Client: Which surface of the target does this minibinder cover?

Consultant: A patch of strands, loops and helical residues on the DUF6907 domain-containing protein from Nocardioides simplex, rich in glycines and acidic side chains. All structures and outcomes here are computed, and none comes from an assay.

Client: The target sequence is: MSTDNKWLPTYCPDWCDGGHAEALADSGDWSDAQEHVGGGPGGHLELLLNPIDKRVMRPGGAGWDLDIRQRPMKGSGFLDEATVNLCVSDHGRSRLELHLTSGEARVLARQLAAMADRIDL

The starting binder is: VSKRELIFRRLKNRFRKQFGLSSPEMLVLLDYGYRGDERRLRASARYYGMSDSDYAKLLAFLEKKRDAIREYYRLQ

In silico complex, binder last:
Amino acid sequence: MSTDNKWLPTYCPDWCDGGHAEALADSGDWSDAQEHVGGGPGGHLELLLNPIDKRVMRPGGAGWDLDIRQRPMKGSGFLDEATVNLCVSDHGRSRLELHLTSGEARVLARQLAAMADRIDL
Amino acid sequence: VSKRELIFRRLKNRFRKQFGLSSPEMLVLLDYGYRGDERRLRASARYYGMSDSDYAKLLAFLEKKRDAIREYYRLQ
């Protein structure tokens, strides 16, 4: 039974970056190596400001990243639902990790854009 | 997807799993590591909240991924 969890993917979704053997070599963790990851964009969050004192700017202190991940379900090898993942870190600490279905990601993206438009009008 | 972008995505995934830093933070550390600027590398790592133990792991990571990092910067 435990030996059934020692395998590497033989195929990848089109968005997967591969690197499963490298992941195994890095971590020694078959679960880590079996995860499909498609890296996405990231960005700098330039302003960590108190709204009253905008002079406090900490370049390089915060960032966001997007990726796509999909794991095999435990015990079966069938893939679980893929997620869009948004991570925000501040001074090397994760402040937010969202694991969104594609539908949730689309809703959030539309609402973020709508709120930004309200500022720019 | 370009070869350079694929190298970056794979480095980012492994880096994030080990250190939990964002892409901008990772790029600062990769850049100082690639240049051999040990003073700024250490200062930046401390600024991002890395302990001395984390920093030792960072140095090990930079050495382990040296060929991938060199190729990333070569492909410019």

I'm worried Ser23Arg/Gly49Leu might wreck binding. Should I be?

Consultant: Yes, predicted binding is far worse, with no reliable pose. Binder Ser23, in helix 2, hydrogen-bonds to target Asp65, while loop residue Gly49 grazes target His91. Either larger side chain might crowd the interface. The start remains the running best.

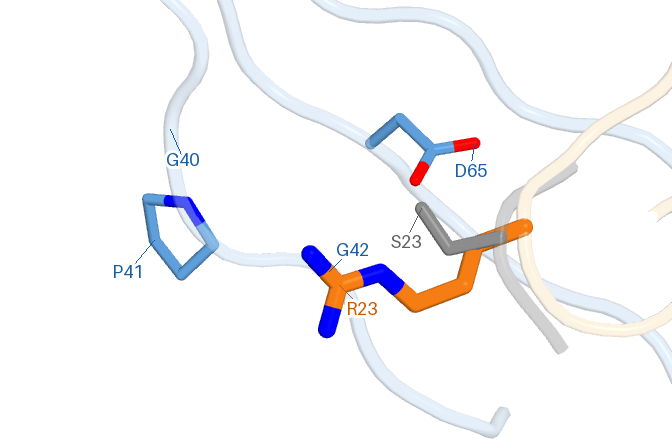
Ser23Arg near target Gly42 and Asp65, with the old side chain gray, the new one orange and target residues blue. Throughout, dashed lines are the polar contacts of just the one model drawn; a bond that most other predictions lack is treated as absent in the text.

Client: Does Lys12Leu/Asn13Arg/Phe19Tyr hurt binding?

Consultant: Yes, badly: the prediction finds no convincing pose, so it is dropped. In helix 1, Lys12 bonds to target Gly40's backbone and pairs with Asp65, while Asn13 hydrogen-bonds to target Arg69. Leucine cannot make those bonds, and arginine might repel Arg69. Phe19 has no stable contact.

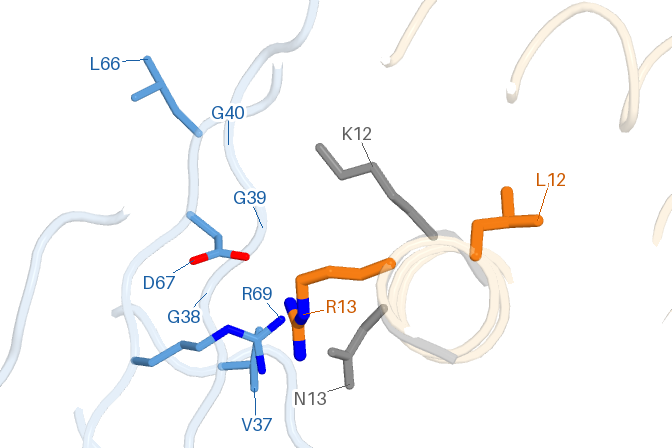
Lys12Leu/Asn13Arg, laid onto the earlier pose, near target Gly40 and Arg69.

Client: Briefly: Arg9Lys/Glu25Gln and binding?

Consultant: Predicted to impair it severely, leaving the pose uncertain, so we keep the start. Arg9 in helix 1 pairs with target Asp17 and bonds to Gly39's backbone, a span lysine may not manage. Glu25 in helix 2 hydrogen-bonds to target Ser89 and Gly92. Either change could be responsible.

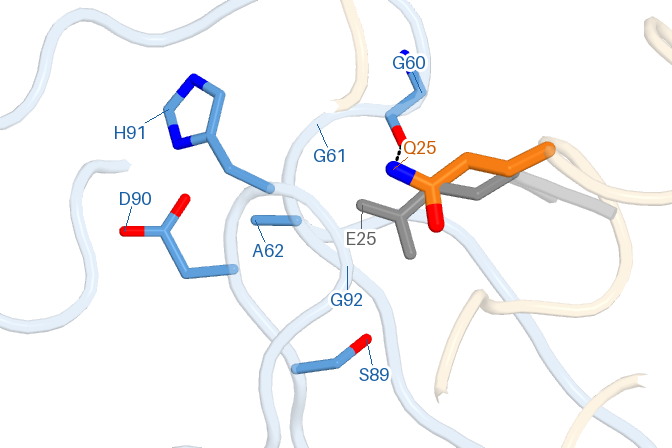
Glu25Gln near target Ser89 and Gly92.

Client: After Ser23Lys/Tyr34Phe, does binding go down?

Consultant: Yes, steeply in the prediction, with no trustworthy pose. Binder Tyr34 makes no lasting contact, so suspicion falls on another long side chain displacing Ser23 beside target Asp65. Neither change is kept.

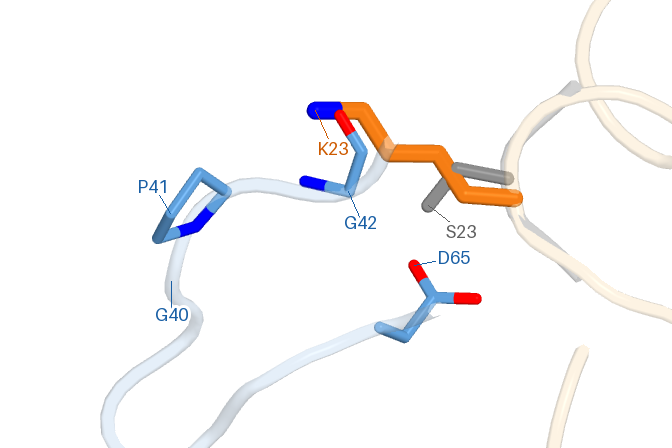
Ser23Lys, laid onto the earlier pose, near target Gly42 and Asp65.

Client: Would Arg39Ala/Tyr48Ser hurt the binder's grip?

Consultant: No, it is expected to improve it, and this becomes the running best. Both sit in helix 3. Position 39 stays off the target, and position 48 only brushes target Gly60, His91 and Gly92 before and after. The contacts don't explain the gain.

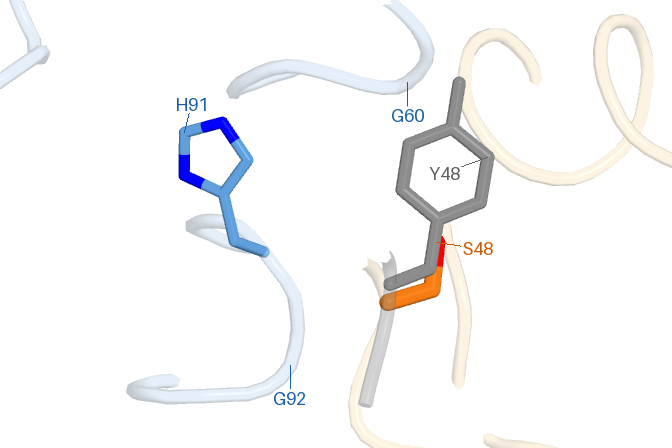
Tyr48Ser near target Gly60, His91 and Gly92.

Client: Hypothetically, would Leu21Arg/Glu25Phe make binding worse or better?

Consultant: Neither, by prediction, so the running best stands. Leu21 just reaches target Gly92, whereas arginine rests against Gly92 and the like-charged Arg93. Phe25 trades glutamate's hydrogen bonds for contact with Gly92, suggesting those bonds are dispensable.

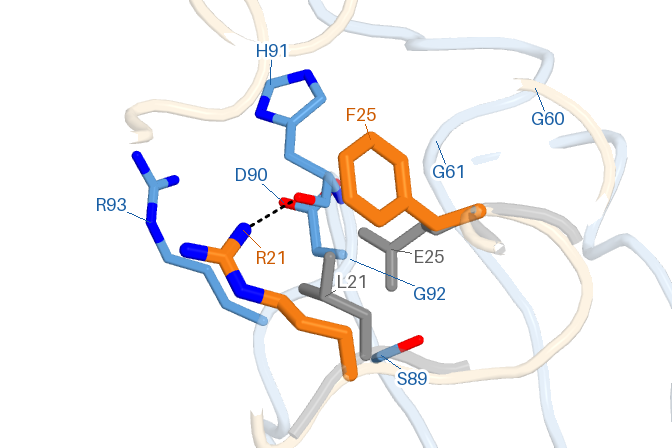
Leu21Arg/Glu25Phe near target Ser89, Gly92 and Arg93.

Client: Should I worry about Leu21Met/Pro24His/Glu25Ala?

Consultant: No, modelled binding improves, and all three are carried forward. Met21 settles against target Gly92, His24 adds target Pro59 to proline's His44 contact, and Ala25 gives up the hydrogen bonds to lie against Pro59 and Gly92. Binder Gly20 gains a backbone bond to target Ser94, though Lys12 loses its salt bridge. A closer fit may explain the gain, but no single change can take credit.

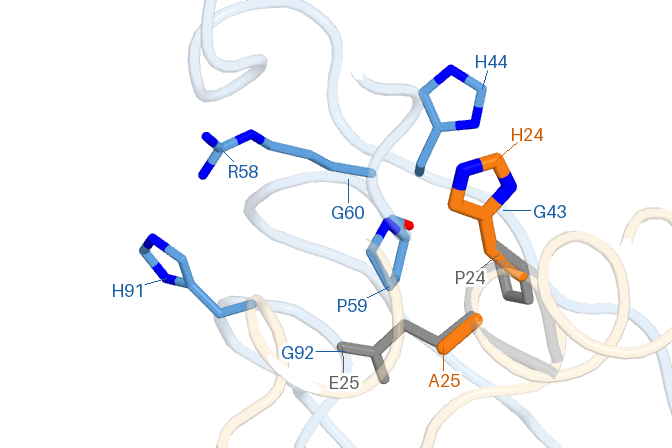
Pro24His/Glu25Ala near target His44, Pro59 and Gly92.

Client: Does Ser23Arg/Ala25Asp hurt binding?

Consultant: Yes, it is predicted to, and is set aside. Arg23 lies against target Gly42 and loses serine's bonds to Asp65. Asp25 touches target Gly92 but not Pro59. The binder's loop also loses backbone bonds to Gly92 and Ser94, as though pushed away.

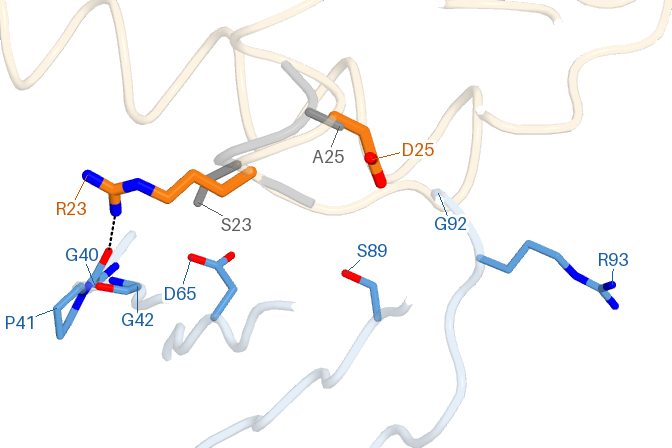
Ser23Arg/Ala25Asp near target Gly42, Asp65 and Gly92.

Client: Briefly: Lys12Tyr/Gly20Gln?

Consultant: A large predicted loss, so neither stays. Tyr12 leans on target Asp65 but gives up lysine's bond to Gly40. Gln20 keeps the backbone-to-backbone bond with target Ser94 and loses the other bond to it. The loop may also need glycine's flexibility.

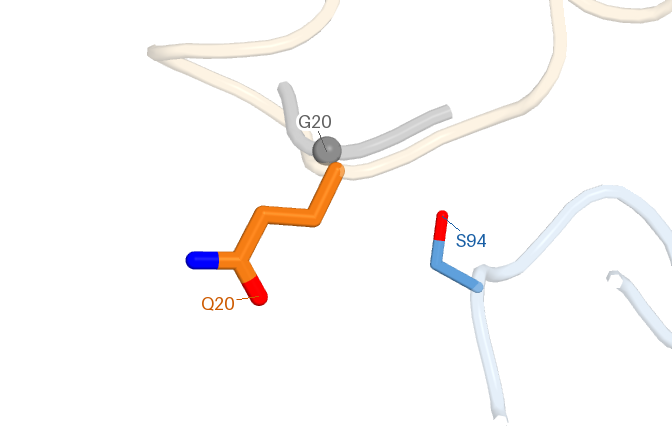
Gly20Gln beside target Ser94.

Client: Does binding fall after Ser22Ala/Lys65Asn?

Consultant: Yes, computed binding falls sharply, and the running best is unchanged. Ala22 preserves the loop's backbone bond to target Gly92. In helix 4, however, short, neutral Asn65 loses lysine's salt bridges to target Glu22 and Asp26, the likelier cause.

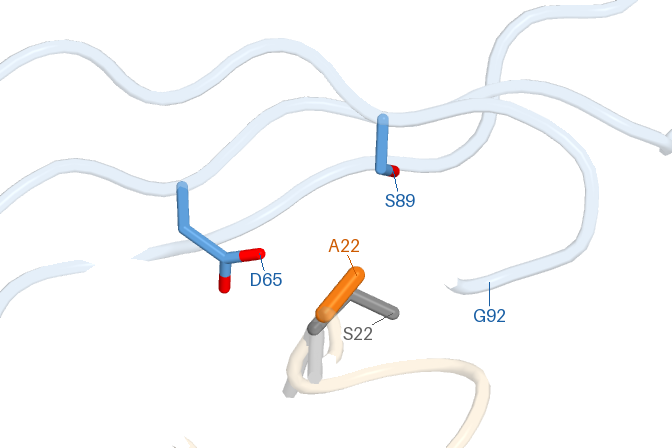
Ser22Ala near target Asp65, Ser89 and Gly92.

Client: Would Leu30Ile/Asp54Glu weaken the grip?

Consultant: No, it should strengthen in the model, making this the running best. Position 30 in helix 2 stays clear of the target. In helix 4, Asp54 had no stable partner, while Glu54 forms a salt bridge with target Arg93, plausibly through its extra length. Binder Gly49 also bonds to Arg93, and Arg16 pairs with target Asp67.

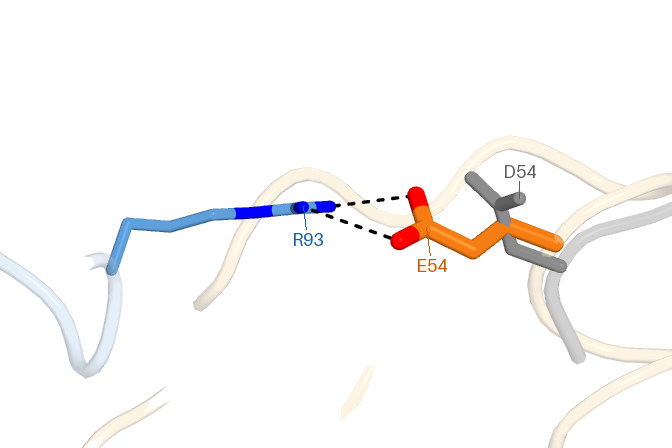
Asp54Glu beside target Arg93.

Client: Hypothetically, is Leu6Val/Lys65Arg worse or better?

Consultant: Far worse by prediction, so it is discarded. Leu6 in helix 1 rests on target Asp17, which the shorter valine scarcely reaches. Arg65 retains the salt bridges to target Glu22 and Asp26. These contacts hardly explain so large a drop.

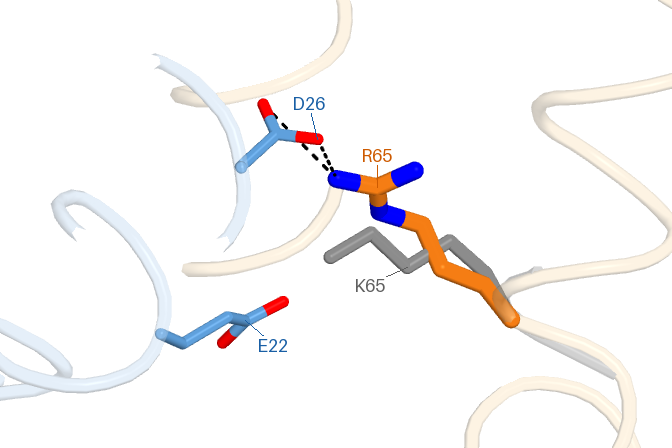
Lys65Arg near target Glu22 and Asp26.

Client: Might Lys17Arg/Ser23Ala wreck binding?

Consultant: It is predicted to worsen it, so both are left out. Arg17 in helix 1 keeps lysine's salt bridges to target Asp32 and Glu35. Ala23 keeps the backbone bond to target Asp65 but lacks the hydroxyl for the other, which may be the cost.

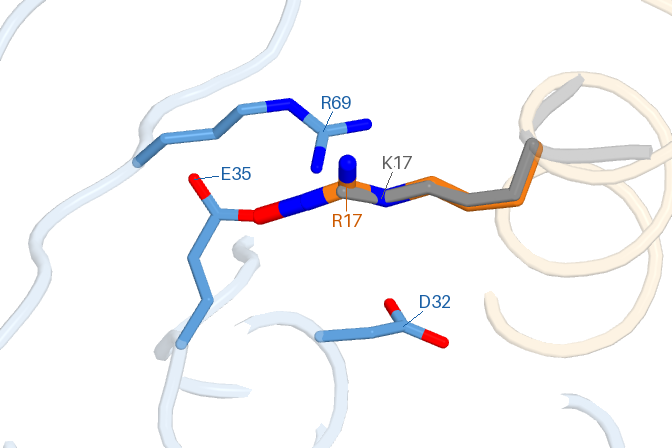
Lys17Arg near target Asp32, Glu35 and Arg69.

Client: Does Lys12Thr/Ser48Gln hurt?

Consultant: Yes, modelled binding weakens, and the running best holds. Thr12 no longer reaches target Gly40. Ser48 by now hydrogen-bonds to target His91's backbone and to Arg93, while glutamine merely skims that loop. Both losses may contribute.

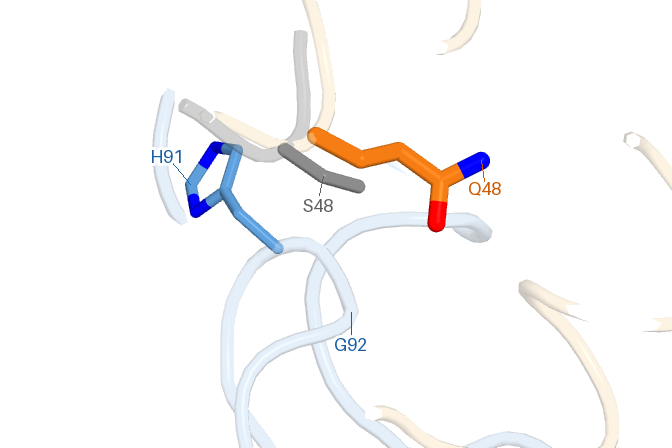
Ser48Gln near target His91 and Gly92.

Client: Briefly: Lys17Asn/Lys64Met?

Consultant: Expected to impair binding greatly, so it is not adopted. Asn17 hydrogen-bonds to target Asp32 and Arg69 in place of lysine's salt bridges. Met64 in helix 4 touches target Asp26 but cannot pair with its charge. Neutral side chains seem poor substitutes on this acidic patch.

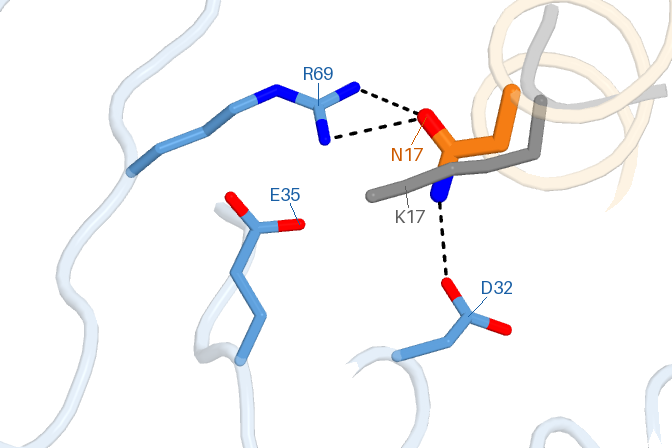
Lys17Asn near target Asp32, Glu35 and Arg69.

Client: With Ala43Ser/Lys64Gly, does binding go down?

Consultant: Yes, the prediction is weaker, and neither is kept. Position 43 in helix 3 stays away from the target. Gly64 loses the salt bridge to target Asp26 and may loosen its helix.

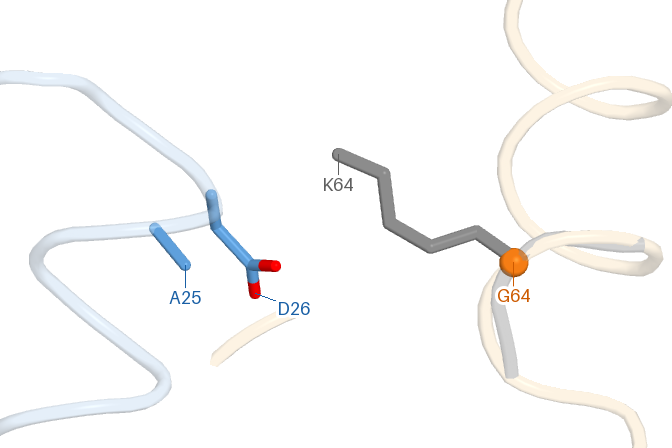
Lys64Gly near target Ala25 and Asp26.

Client: Which design is best overall?

Consultant: The one carrying Leu21Met/Pro24His/Glu25Ala/Leu30Ile/Arg39Ala/Tyr48Ser/Asp54Glu, predicted to bind far better than the start, with a confidently modelled interface.

Its sequence is: VSKRELIFRRLKNRFRKQFGMSSHAMLVLIDYGYRGDEARLRASARYSGMSDSEYAKLLAFLEKKRDAIREYYRLQ

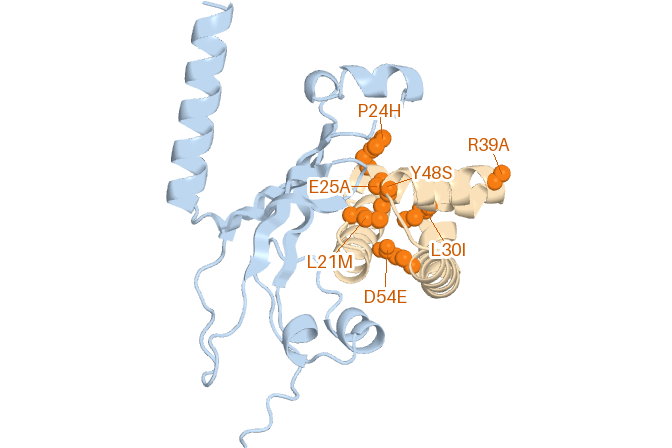
The final complex, with the target pale blue, the binder pale orange and side chains that differ from the start as orange spheres.

Client: What does this target want from a binder?

Consultant: The predictions favor positive side chains facing its acids: binder Arg9 at target Asp17, Arg14 and Lys17 around Asp32, Arg16 at Asp67, and Lys64 and Lys65 at Asp26. Helix 1 also contributes Leu6 and Arg10 against target Asp17, Lys12 reaching Gly40, and Asn13 bonding to Arg69.

They favor small hydroxyl side chains at binder positions 23 and 48, facing target Asp65 and His91. Binder Gly20 and Ser22 supply backbone bonds to the target's Gly92 to Ser94 stretch, with nonpolar Met21 and Ala25 against Gly92 and Glu54 reaching Arg93.

Avoid long side chains at binder position 23, replacing Lys12, or neutralizing Lys17, Lys64 or Lys65. Even swaps between lysine and arginine appear only in mutants predicted to bind worse. Since every mutant combines changes, these preferences remain inferences.